Designing a nanobody against a YhbY family protein

The target is a putative RNA-binding protein of the YhbY family from Parascardovia denticolens: MARPLTKTQLKTLKTMAMPLKPLLIIGKNNVTDAVVKQAFGLLAQKELIKIQVLADTSEVTVKEAAEDLAGQLGATVVSAMGNRAVLFKRSSRKDIEHIKLGA

The starting binder is a nanobody, numbered sequentially along its chain: QVQLVESGGGLVQPRGSLRLSCAASGFTDSIVLESWYRQAPGKEREMVSTINVDTGYTNYSDSVKGRFTISRDNAKNTVYLHMNSLKPEDTAVYYCNAFGEDADPWGQGTQVTVSS

Predicted starting complex, target first:
Amino acid sequence: MARPLTKTQLKTLKTMAMPLKPLLIIGKNNVTDAVVKQAFGLLAQKELIKIQVLADTSEVTVKEAAEDLAGQLGATVVSAMGNRAVLFKRSSRKDIEHIKLGA
Amino acid sequence: QVQLVESGGGLVQPRGSLRLSCAASGFTDSIVLESWYRQAPGKEREMVSTINVDTGYTNYSDSVKGRFTISRDNAKNTVYLHMNSLKPEDTAVYYCNAFGEDADPWGQGTQVTVSS
Repeated sequence: MARPLTKTQLKTLKTMAMPLKPLLIIGKNNVTDAVVKQAFGLLAQKELIKIQVLADTSEVTVKEAAEDLAGQLGATVVSAMGNRAVLFKRSSRKDIEHIKLGA
Repeated sequence: QVQLVESGGGLVQPRGSLRLSCAASGFTDSIVLESWYRQAPGKEREMVSTINVDTGYTNYSDSVKGRFTISRDNAKNTVYLHMNSLKPEDTAVYYCNAFGEDADPWGQGTQVTVSS
């Protein structure tokens, strides 16, 4: 069972996420199973990703998309504001540099 | 390698019920999601329901929400689809899928036919 992130850990992740570019764009097809599988791969490799919802074409808000992706993948919504959101999930891969969050 | 075997399909009357089972075997440690899909003749395969194997979070397509329930027995490595209030438009081959790191296997499918 994954423990919830502390307020300090969330603040650290928000700071780390500031310079990130969106790696996942959600458009007119909203959150499909293909988008979910793509998000899984990105989280497994990077642990912390930013997503963007194209407001003119998508029927979902960024918060709805982020919460759906996080629920399906067991990830945490670090932030969801405007048309961008940040997701975090600790990766089980041993061949990546894991994000350090402290105690 | 993960292998999936579906069972439980059959012929049922409208408003009837069925329970589908999908037993997983092999190396299942990397599996994150288990899902049911279905494919009617001449149509594309569509997602029906998904469950996260660790948290139990479930998702349903709008067409089955309120009528179908996905569940998982962790001890048996088996996912179920409880189908209630069945309609003729639920007639399809139902497929089990498991997804995770280095894995995206499919089962062979089980036919569900709801007589009109």

All structures and binding outcomes here are computed predictions, and none has been measured.

Mutant 1. The edit is aspartate in place of Phe99, a binder CDR3 residue that rests against target Lys37 and Phe40. Where this edit is made, predicted affinity falls steeply, and the starting design remains the current lead. The mutant cannot be placed reliably on the target, probably because a small, charged side chain is a poor substitute for a nonpolar surface beside Phe40.

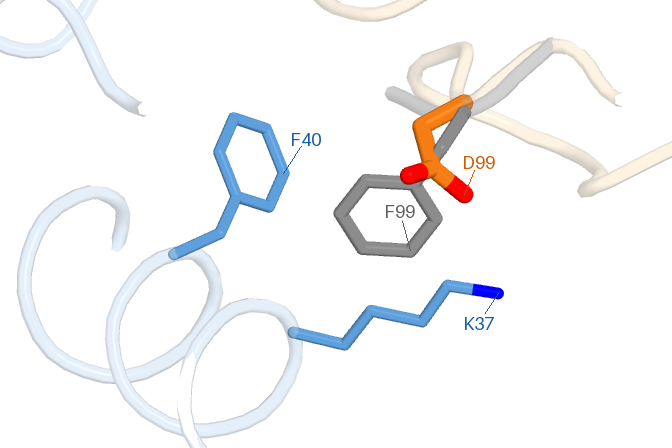
Aspartate in place of Phe99, overlaid on the earlier design's pose, with the old side chain gray, the new one orange, and target Lys37 and Phe40 blue. These views use one predicted model apiece and draw its polar contacts as dashes; a bond that most other predictions lack is treated as absent in the text.

Mutant 2. Leucine goes in place of binder Phe99, again removing the ring that meets target Lys37 and Phe40. This edit strengthens predicted binding, and the mutant becomes the current lead. Leu99 keeps both contacts, while binder Val32 gains target Leu73 and Lys89, and binder Glu101 gains target Ala44. A smaller but still hydrophobic side chain may let its neighbors settle closer.

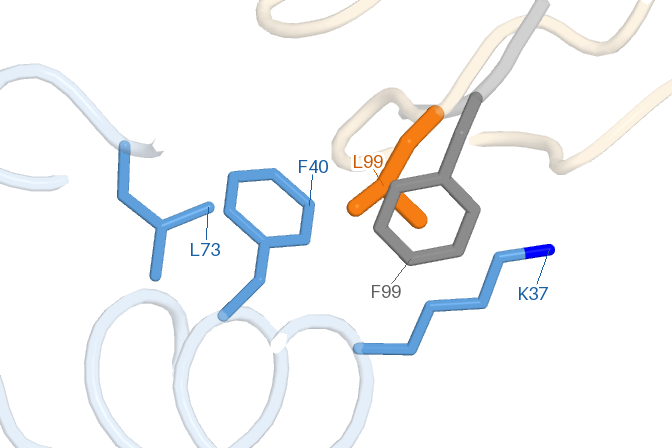
Leucine in place of Phe99, with target Lys37, Phe40 and Leu73.

Mutant 3. Phenylalanine goes in place of Asn59, a binder CDR2 residue touching target Gln72. Against the current lead, this edit is predicted to lose heavily on binding, and it is dropped. No dependable bound arrangement emerges. The ring may be too bulky or too nonpolar for a place beside the glutamine.

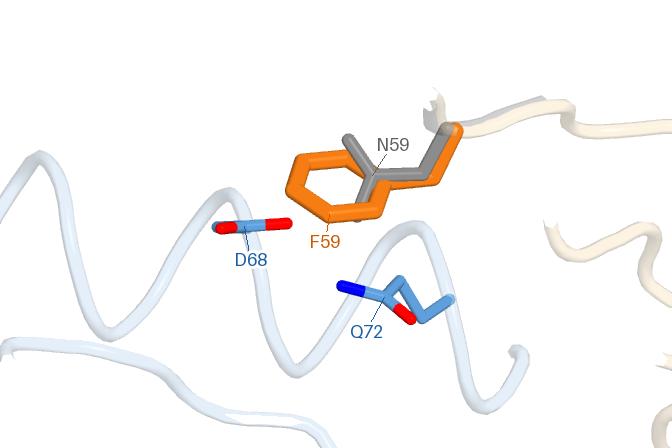
Phenylalanine in place of Asn59, with target Asp68 and Gln72.

Mutant 4. The edit is isoleucine in place of binder Leu99, which lies against target Lys37 and Phe40. If it were made, binding would be expected to suffer badly, so leucine stays. The modelled complex becomes uncertain. The two residues are isomers, which points to shape: isoleucine branches next to the backbone, whereas leucine and phenylalanine widen farther out.

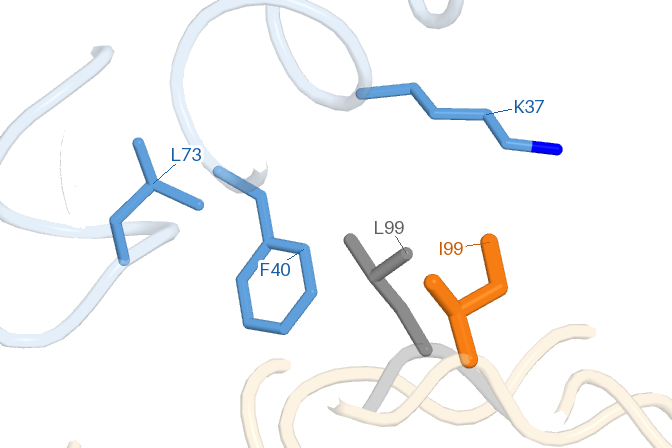
Isoleucine in place of Leu99, with target Lys37, Phe40 and Leu73.

Mutant 5. Arginine goes in place of Asp104, a binder CDR3 residue that forms a salt bridge with target Lys37. Basically, this edit pushes predicted binding far downward, and it is not kept. The binder has no well-defined position on the target. Reversing the charge probably turns attraction to the lysine into repulsion.

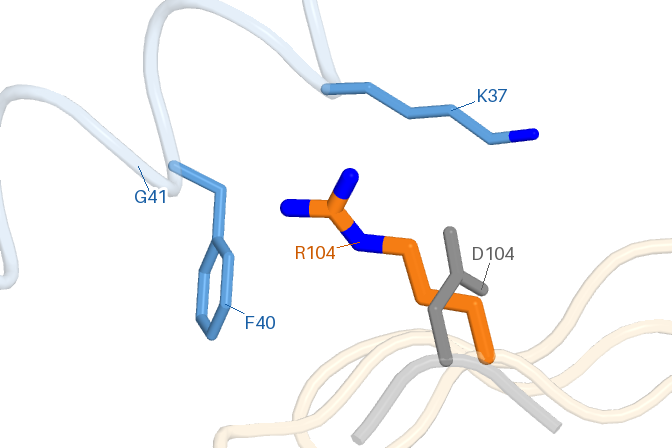
Arginine in place of Asp104, with target Lys37, Phe40 and Gly41.

Mutant 6. Phenylalanine goes in place of Glu101 in the binder's CDR3. The glutamate touches target Phe40, Ala44, Ser92 and Arg93, with hydrogen bonds to the backbone of the last two and to the Ser92 side chain. As a variant of the current lead, this mutant is predicted to be a much stronger binder, and it takes over. Phe101 gives up the hydrogen bonds but keeps those neighbors and adds target Lys89 and Ser91. Filling the space between the target's helix and loop with a ring is probably worth more than polar bonds that water can also supply.

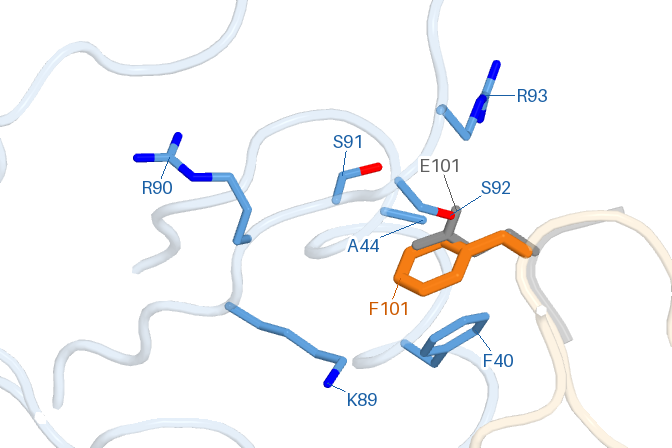
Phenylalanine in place of Glu101, with target Phe40, Ala44 and Lys89 through Arg93.

Mutant 7. The edit is aspartate in place of binder Phe101, whose ring meets target Phe40, Ala44, Lys89 and Ser91 through Arg93. Where it is made, modelled affinity drops sharply, so the ring stays. Asp101 hydrogen-bonds to target Ser92 and touches Arg93 but does not reach the helix. A polar link to the loop apparently cannot replace the lost packing.

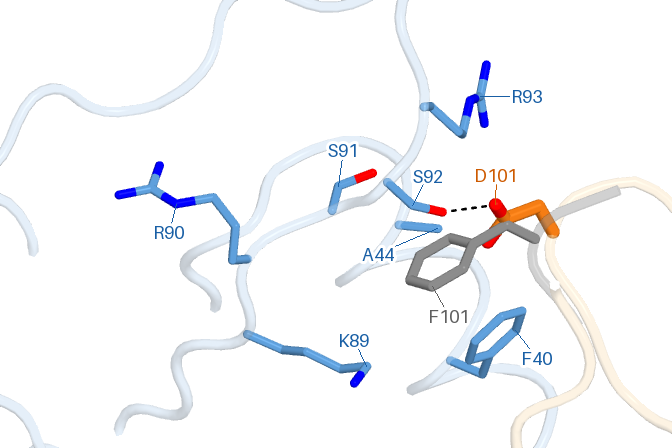
Aspartate in place of Phe101, with target Phe40, Ala44 and Lys89 through Arg93.

Mutant 8. Tryptophan goes in place of Asn52, a binder CDR2 residue that touches target Gln72 and hydrogen-bonds to its backbone. This edit greatly weakens predicted binding and is discarded. No trustworthy complex results. The indole probably cannot fit where a short amide approaches the target's main chain.

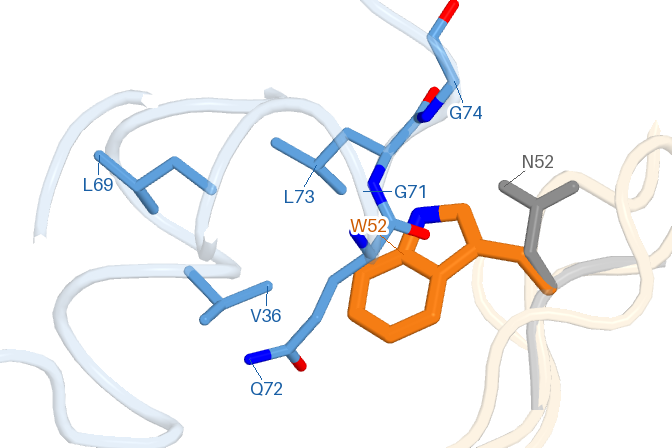
Tryptophan in place of Asn52, overlaid on the earlier design's pose, with target Val36, Leu69 and Gly71 through Gly74.

Mutant 9. Leucine goes in place of binder Phe101, which spans from target Phe40 and Ala44 to the loop around Ser91. Against the current lead, this edit is expected to lose on binding by a wide margin, and it is set aside. Leu101 touches target Phe40, Ser92 and Arg93 but misses Ala44, Lys89 and Ser91, and binder Val32 also loses Lys89. Hydrophobicity alone seems insufficient without the ring's breadth.

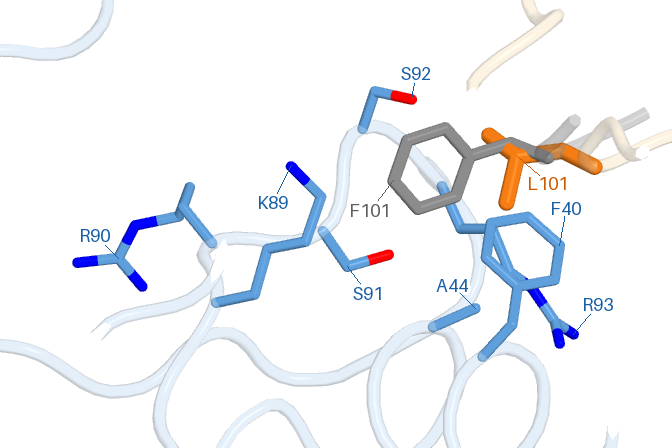
Leucine in place of Phe101, with target Phe40, Ala44 and Lys89 through Arg93.

Mutant 10. The edit is methionine in place of Gly100, a binder CDR3 residue that only grazes target Phe40. If it were made, binding would be severely compromised in the prediction, so glycine stays. Met100 engages Phe40 no better, and binder Phe101 loses target Lys89 and Ser91. The added side chain may shift CDR3 and unseat the neighboring ring.

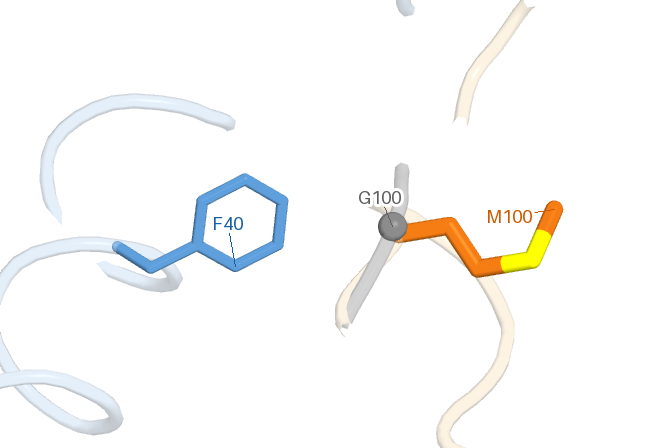
Methionine in place of Gly100, with target Phe40.

Mutant 11. Isoleucine goes in place of Val32, a binder CDR1 residue nestled against target Phe40, Leu73 and Lys89. This edit pushes computed binding downward, and valine is retained. Ile32 keeps Phe40 and Leu73 but loses Lys89, suggesting that the extra carbon disturbs an already close fit.

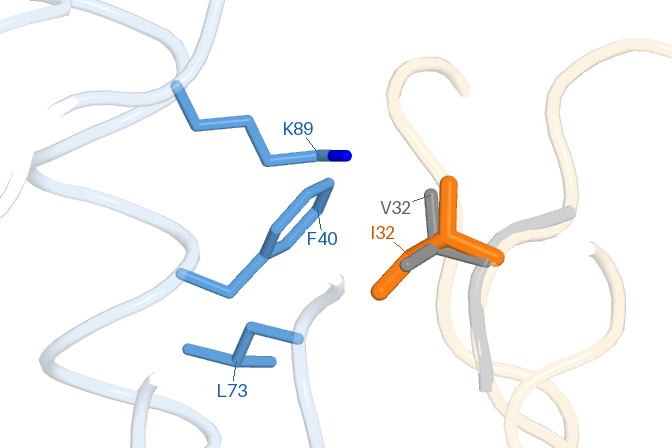
Isoleucine in place of Val32, with target Phe40, Leu73 and Lys89.

Mutant 12. Glycine goes in place of Ala103, a binder CDR3 residue with no consistent hold on the target. As a variant of the current lead, this mutant is a stronger predicted binder, and the edit is carried forward. Gly103 has no lasting contact either, but binder Asp104 now lies against target Lys37 as well as pairing with its charge, while binder Phe101 loses target Arg93. Glycine may let the loop relax, although the contacts alone do not settle the cause.

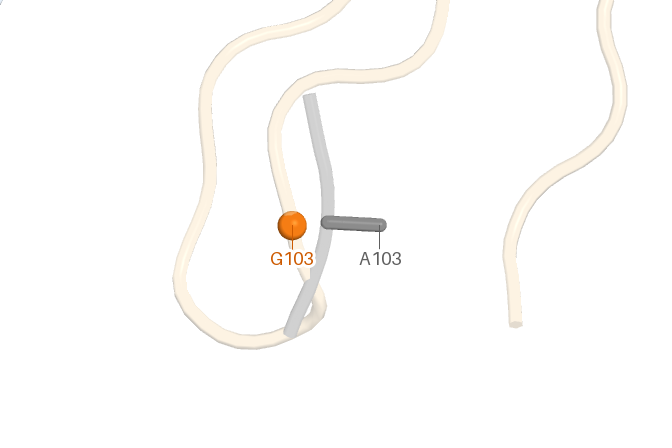
Glycine in place of Ala103, with no target residue near enough to be drawn.

Mutant 13. The edit is tyrosine in place of binder Asp104, the salt-bridge partner of target Lys37. Where it is made, predicted affinity plunges, and the current lead stands. Tyr104 touches target Lys37 and Phe40 without the salt bridge. Binder Val32 loses target Leu73 and Lys89, and binder Thr50 loses its hydrogen bond to target Gln72. Lost charge and a shifted interface probably both contribute.

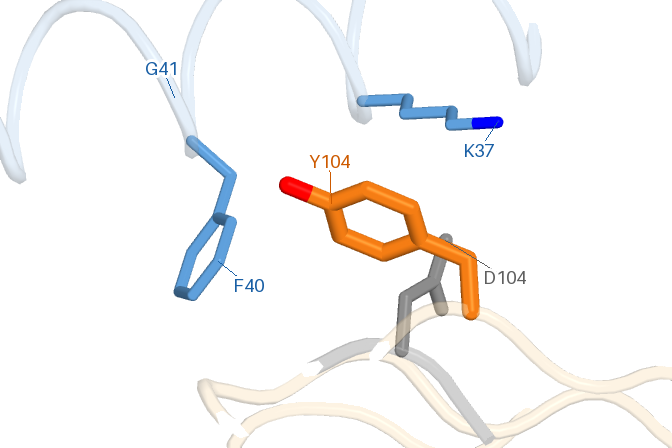
Tyrosine in place of Asp104, with target Lys37, Phe40 and Gly41.

Mutant 14. Phenylalanine goes in place of Asn97, a binder CDR3 residue hydrogen-bonded to target Lys37. This edit weakens modelled binding greatly and is dropped. Phe97 finds no stable partner, binder Val32 and Phe101 lose target Lys89, and binder Asn59 loses target Gln72. The ring lacks the amide's hydrogen-bond acceptor, and its bulk may displace its neighbors.

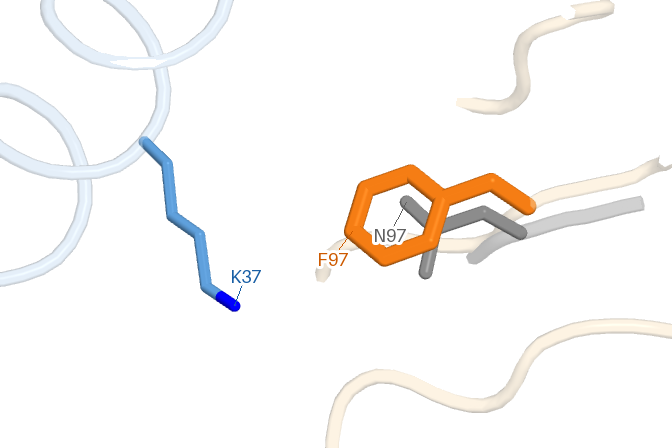
Phenylalanine in place of Asn97, with target Lys37.

Mutant 15. Alanine goes in place of binder Gly100, which brushes target Phe40. Against the current lead, this edit is predicted to lose on binding, so glycine remains. Contact with Phe40 stays marginal, binder Phe101 regains target Arg93, and binder Asp104 loses its packing against target Lys37. Even a methyl group may restrict the turn that CDR3 makes here.

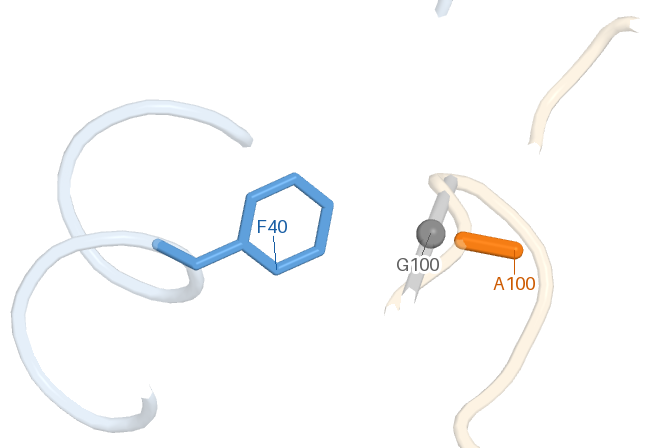
Alanine in place of Gly100, with target Phe40.

Mutant 16. The edit is arginine in place of binder Gly100, at the fringe of target Phe40. If it were made, binding would be expected to deteriorate severely, and it is not adopted. Arg100 still only skims Phe40. Binder Phe101 trades target Ala44 for Arg93, binder Val32 loses target Lys89, and binder Asn97 loses its hydrogen bond to target Lys37. Such scattered changes suggest a distorted loop.

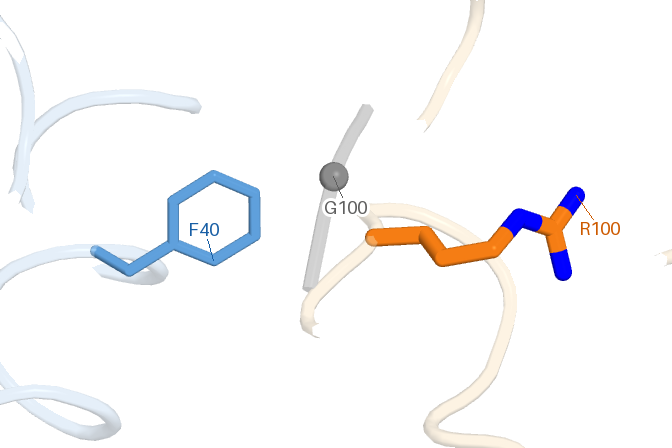
Arginine in place of Gly100, with target Phe40.

Mutant 17. Tryptophan goes in place of binder Asp104, which touches target Lys37 and pairs with its charge. Basically, this edit pushes predicted binding steeply downward, so aspartate stays. Trp104 still touches the lysine, binder Asn59 gains a hydrogen bond to target Asp68, and binder Phe101 regains target Arg93. However, binder Val32, Met47 and Thr50 lose their links to target Lys89, Asp33 and Gln72, respectively. The missing negative charge, shared with the arginine and tyrosine mutants here, is the likely common cause.

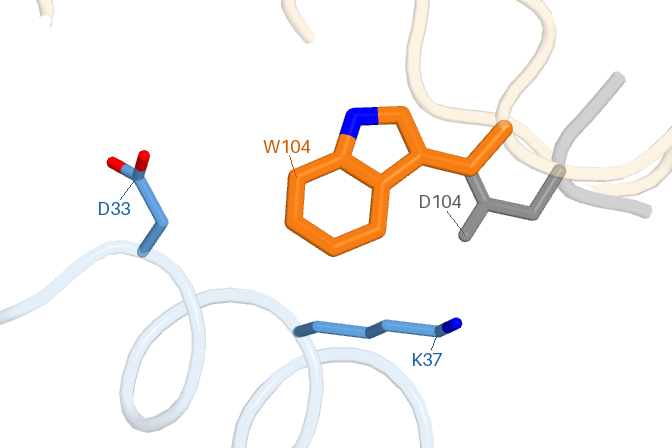
Tryptophan in place of Asp104, with target Asp33 and Lys37.

Mutant 18. Glutamate goes in place of binder Phe101, which now contacts target Phe40, Ala44, Lys89, Ser91 and Ser92. As a variant of the current lead, this mutant is a far weaker predicted binder and is set aside. Glu101 makes only a hydrogen bond to target Ser92, and binder Val32 loses target Lys89. The ring's packing appears to remain important with Gly103 present.

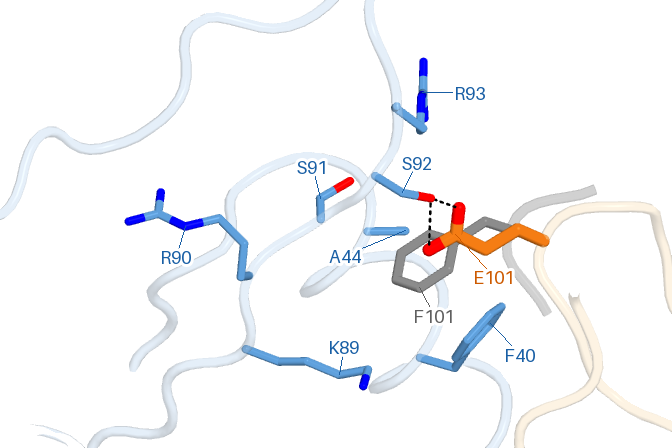
Glutamate in place of Phe101, with target Phe40, Ala44 and Lys89 through Arg93.

Mutant 19. The edit is isoleucine in place of binder Phe101, the bridge from target Phe40 and Ala44 to Lys89, Ser91 and Ser92. Where it is made, computed affinity falls a long way, and phenylalanine is kept. Ile101 reaches only target Phe40 and Arg93, binder Val32 loses target Lys89, and binder Asp104 loses its packing against target Lys37. Like leucine, isoleucine seems unable to cover the surface that a flat ring does.

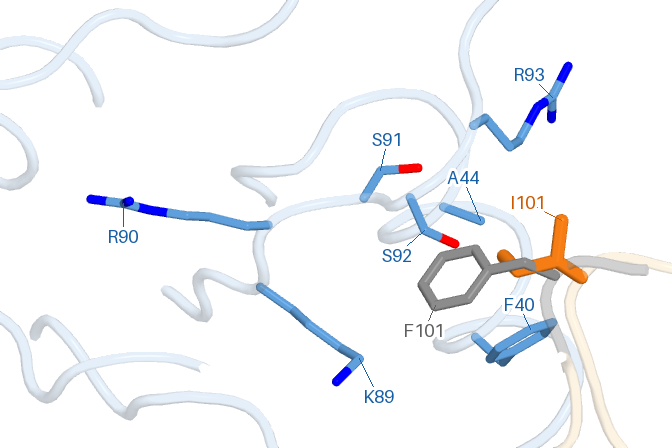
Isoleucine in place of Phe101, with target Phe40, Ala44 and Lys89 through Arg93.

The best design carries leucine in place of Phe99, phenylalanine in place of Glu101 and glycine in place of Ala103. It is predicted to bind far better than the start, and its interface is modelled with confidence.

Its sequence is: QVQLVESGGGLVQPRGSLRLSCAASGFTDSIVLESWYRQAPGKEREMVSTINVDTGYTNYSDSVKGRFTISRDNAKNTVYLHMNSLKPEDTAVYYCNALGFDGDPWGQGTQVTVSS

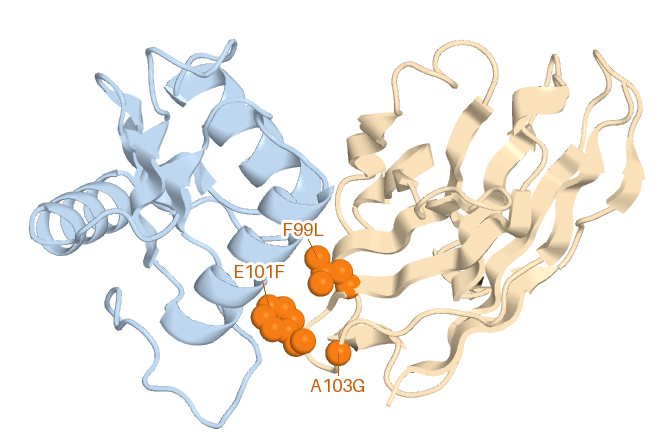
The whole final complex, with the target pale blue, the binder pale orange and the side chains that differ from the start as orange spheres.

Against this target, the predictions favor closely fitted nonpolar side chains around target Phe40. Binder position 101 does best with an aromatic ring reaching from that helix to the target loop at Lys89 through Ser92, and both acidic and aliphatic residues fall far short. Position 99 prefers leucine to phenylalanine and does badly with isoleucine or aspartate. Position 32 prefers valine to isoleucine.

The predictions also favor short polar partners for target Lys37 and Gln72. Binder Asp104 gives the lysine a negative charge and Asn97 gives it a hydrogen bond, while binder Thr50, Asn52 and Asn59 meet the glutamine. Binder Tyr37 and Tyr57 add hydrogen bonds to target Asp33 and Asp68, respectively, though no mutant tests these tyrosines or Thr50.

Finally, the predictions favor glycine at binder positions 100 and 103, probably because it lets CDR3 seat its contacting residues. They argue against adding a side chain at 100, removing the negative charge at 104, or putting bulky rings in place of the asparagines at 52, 59 and 97.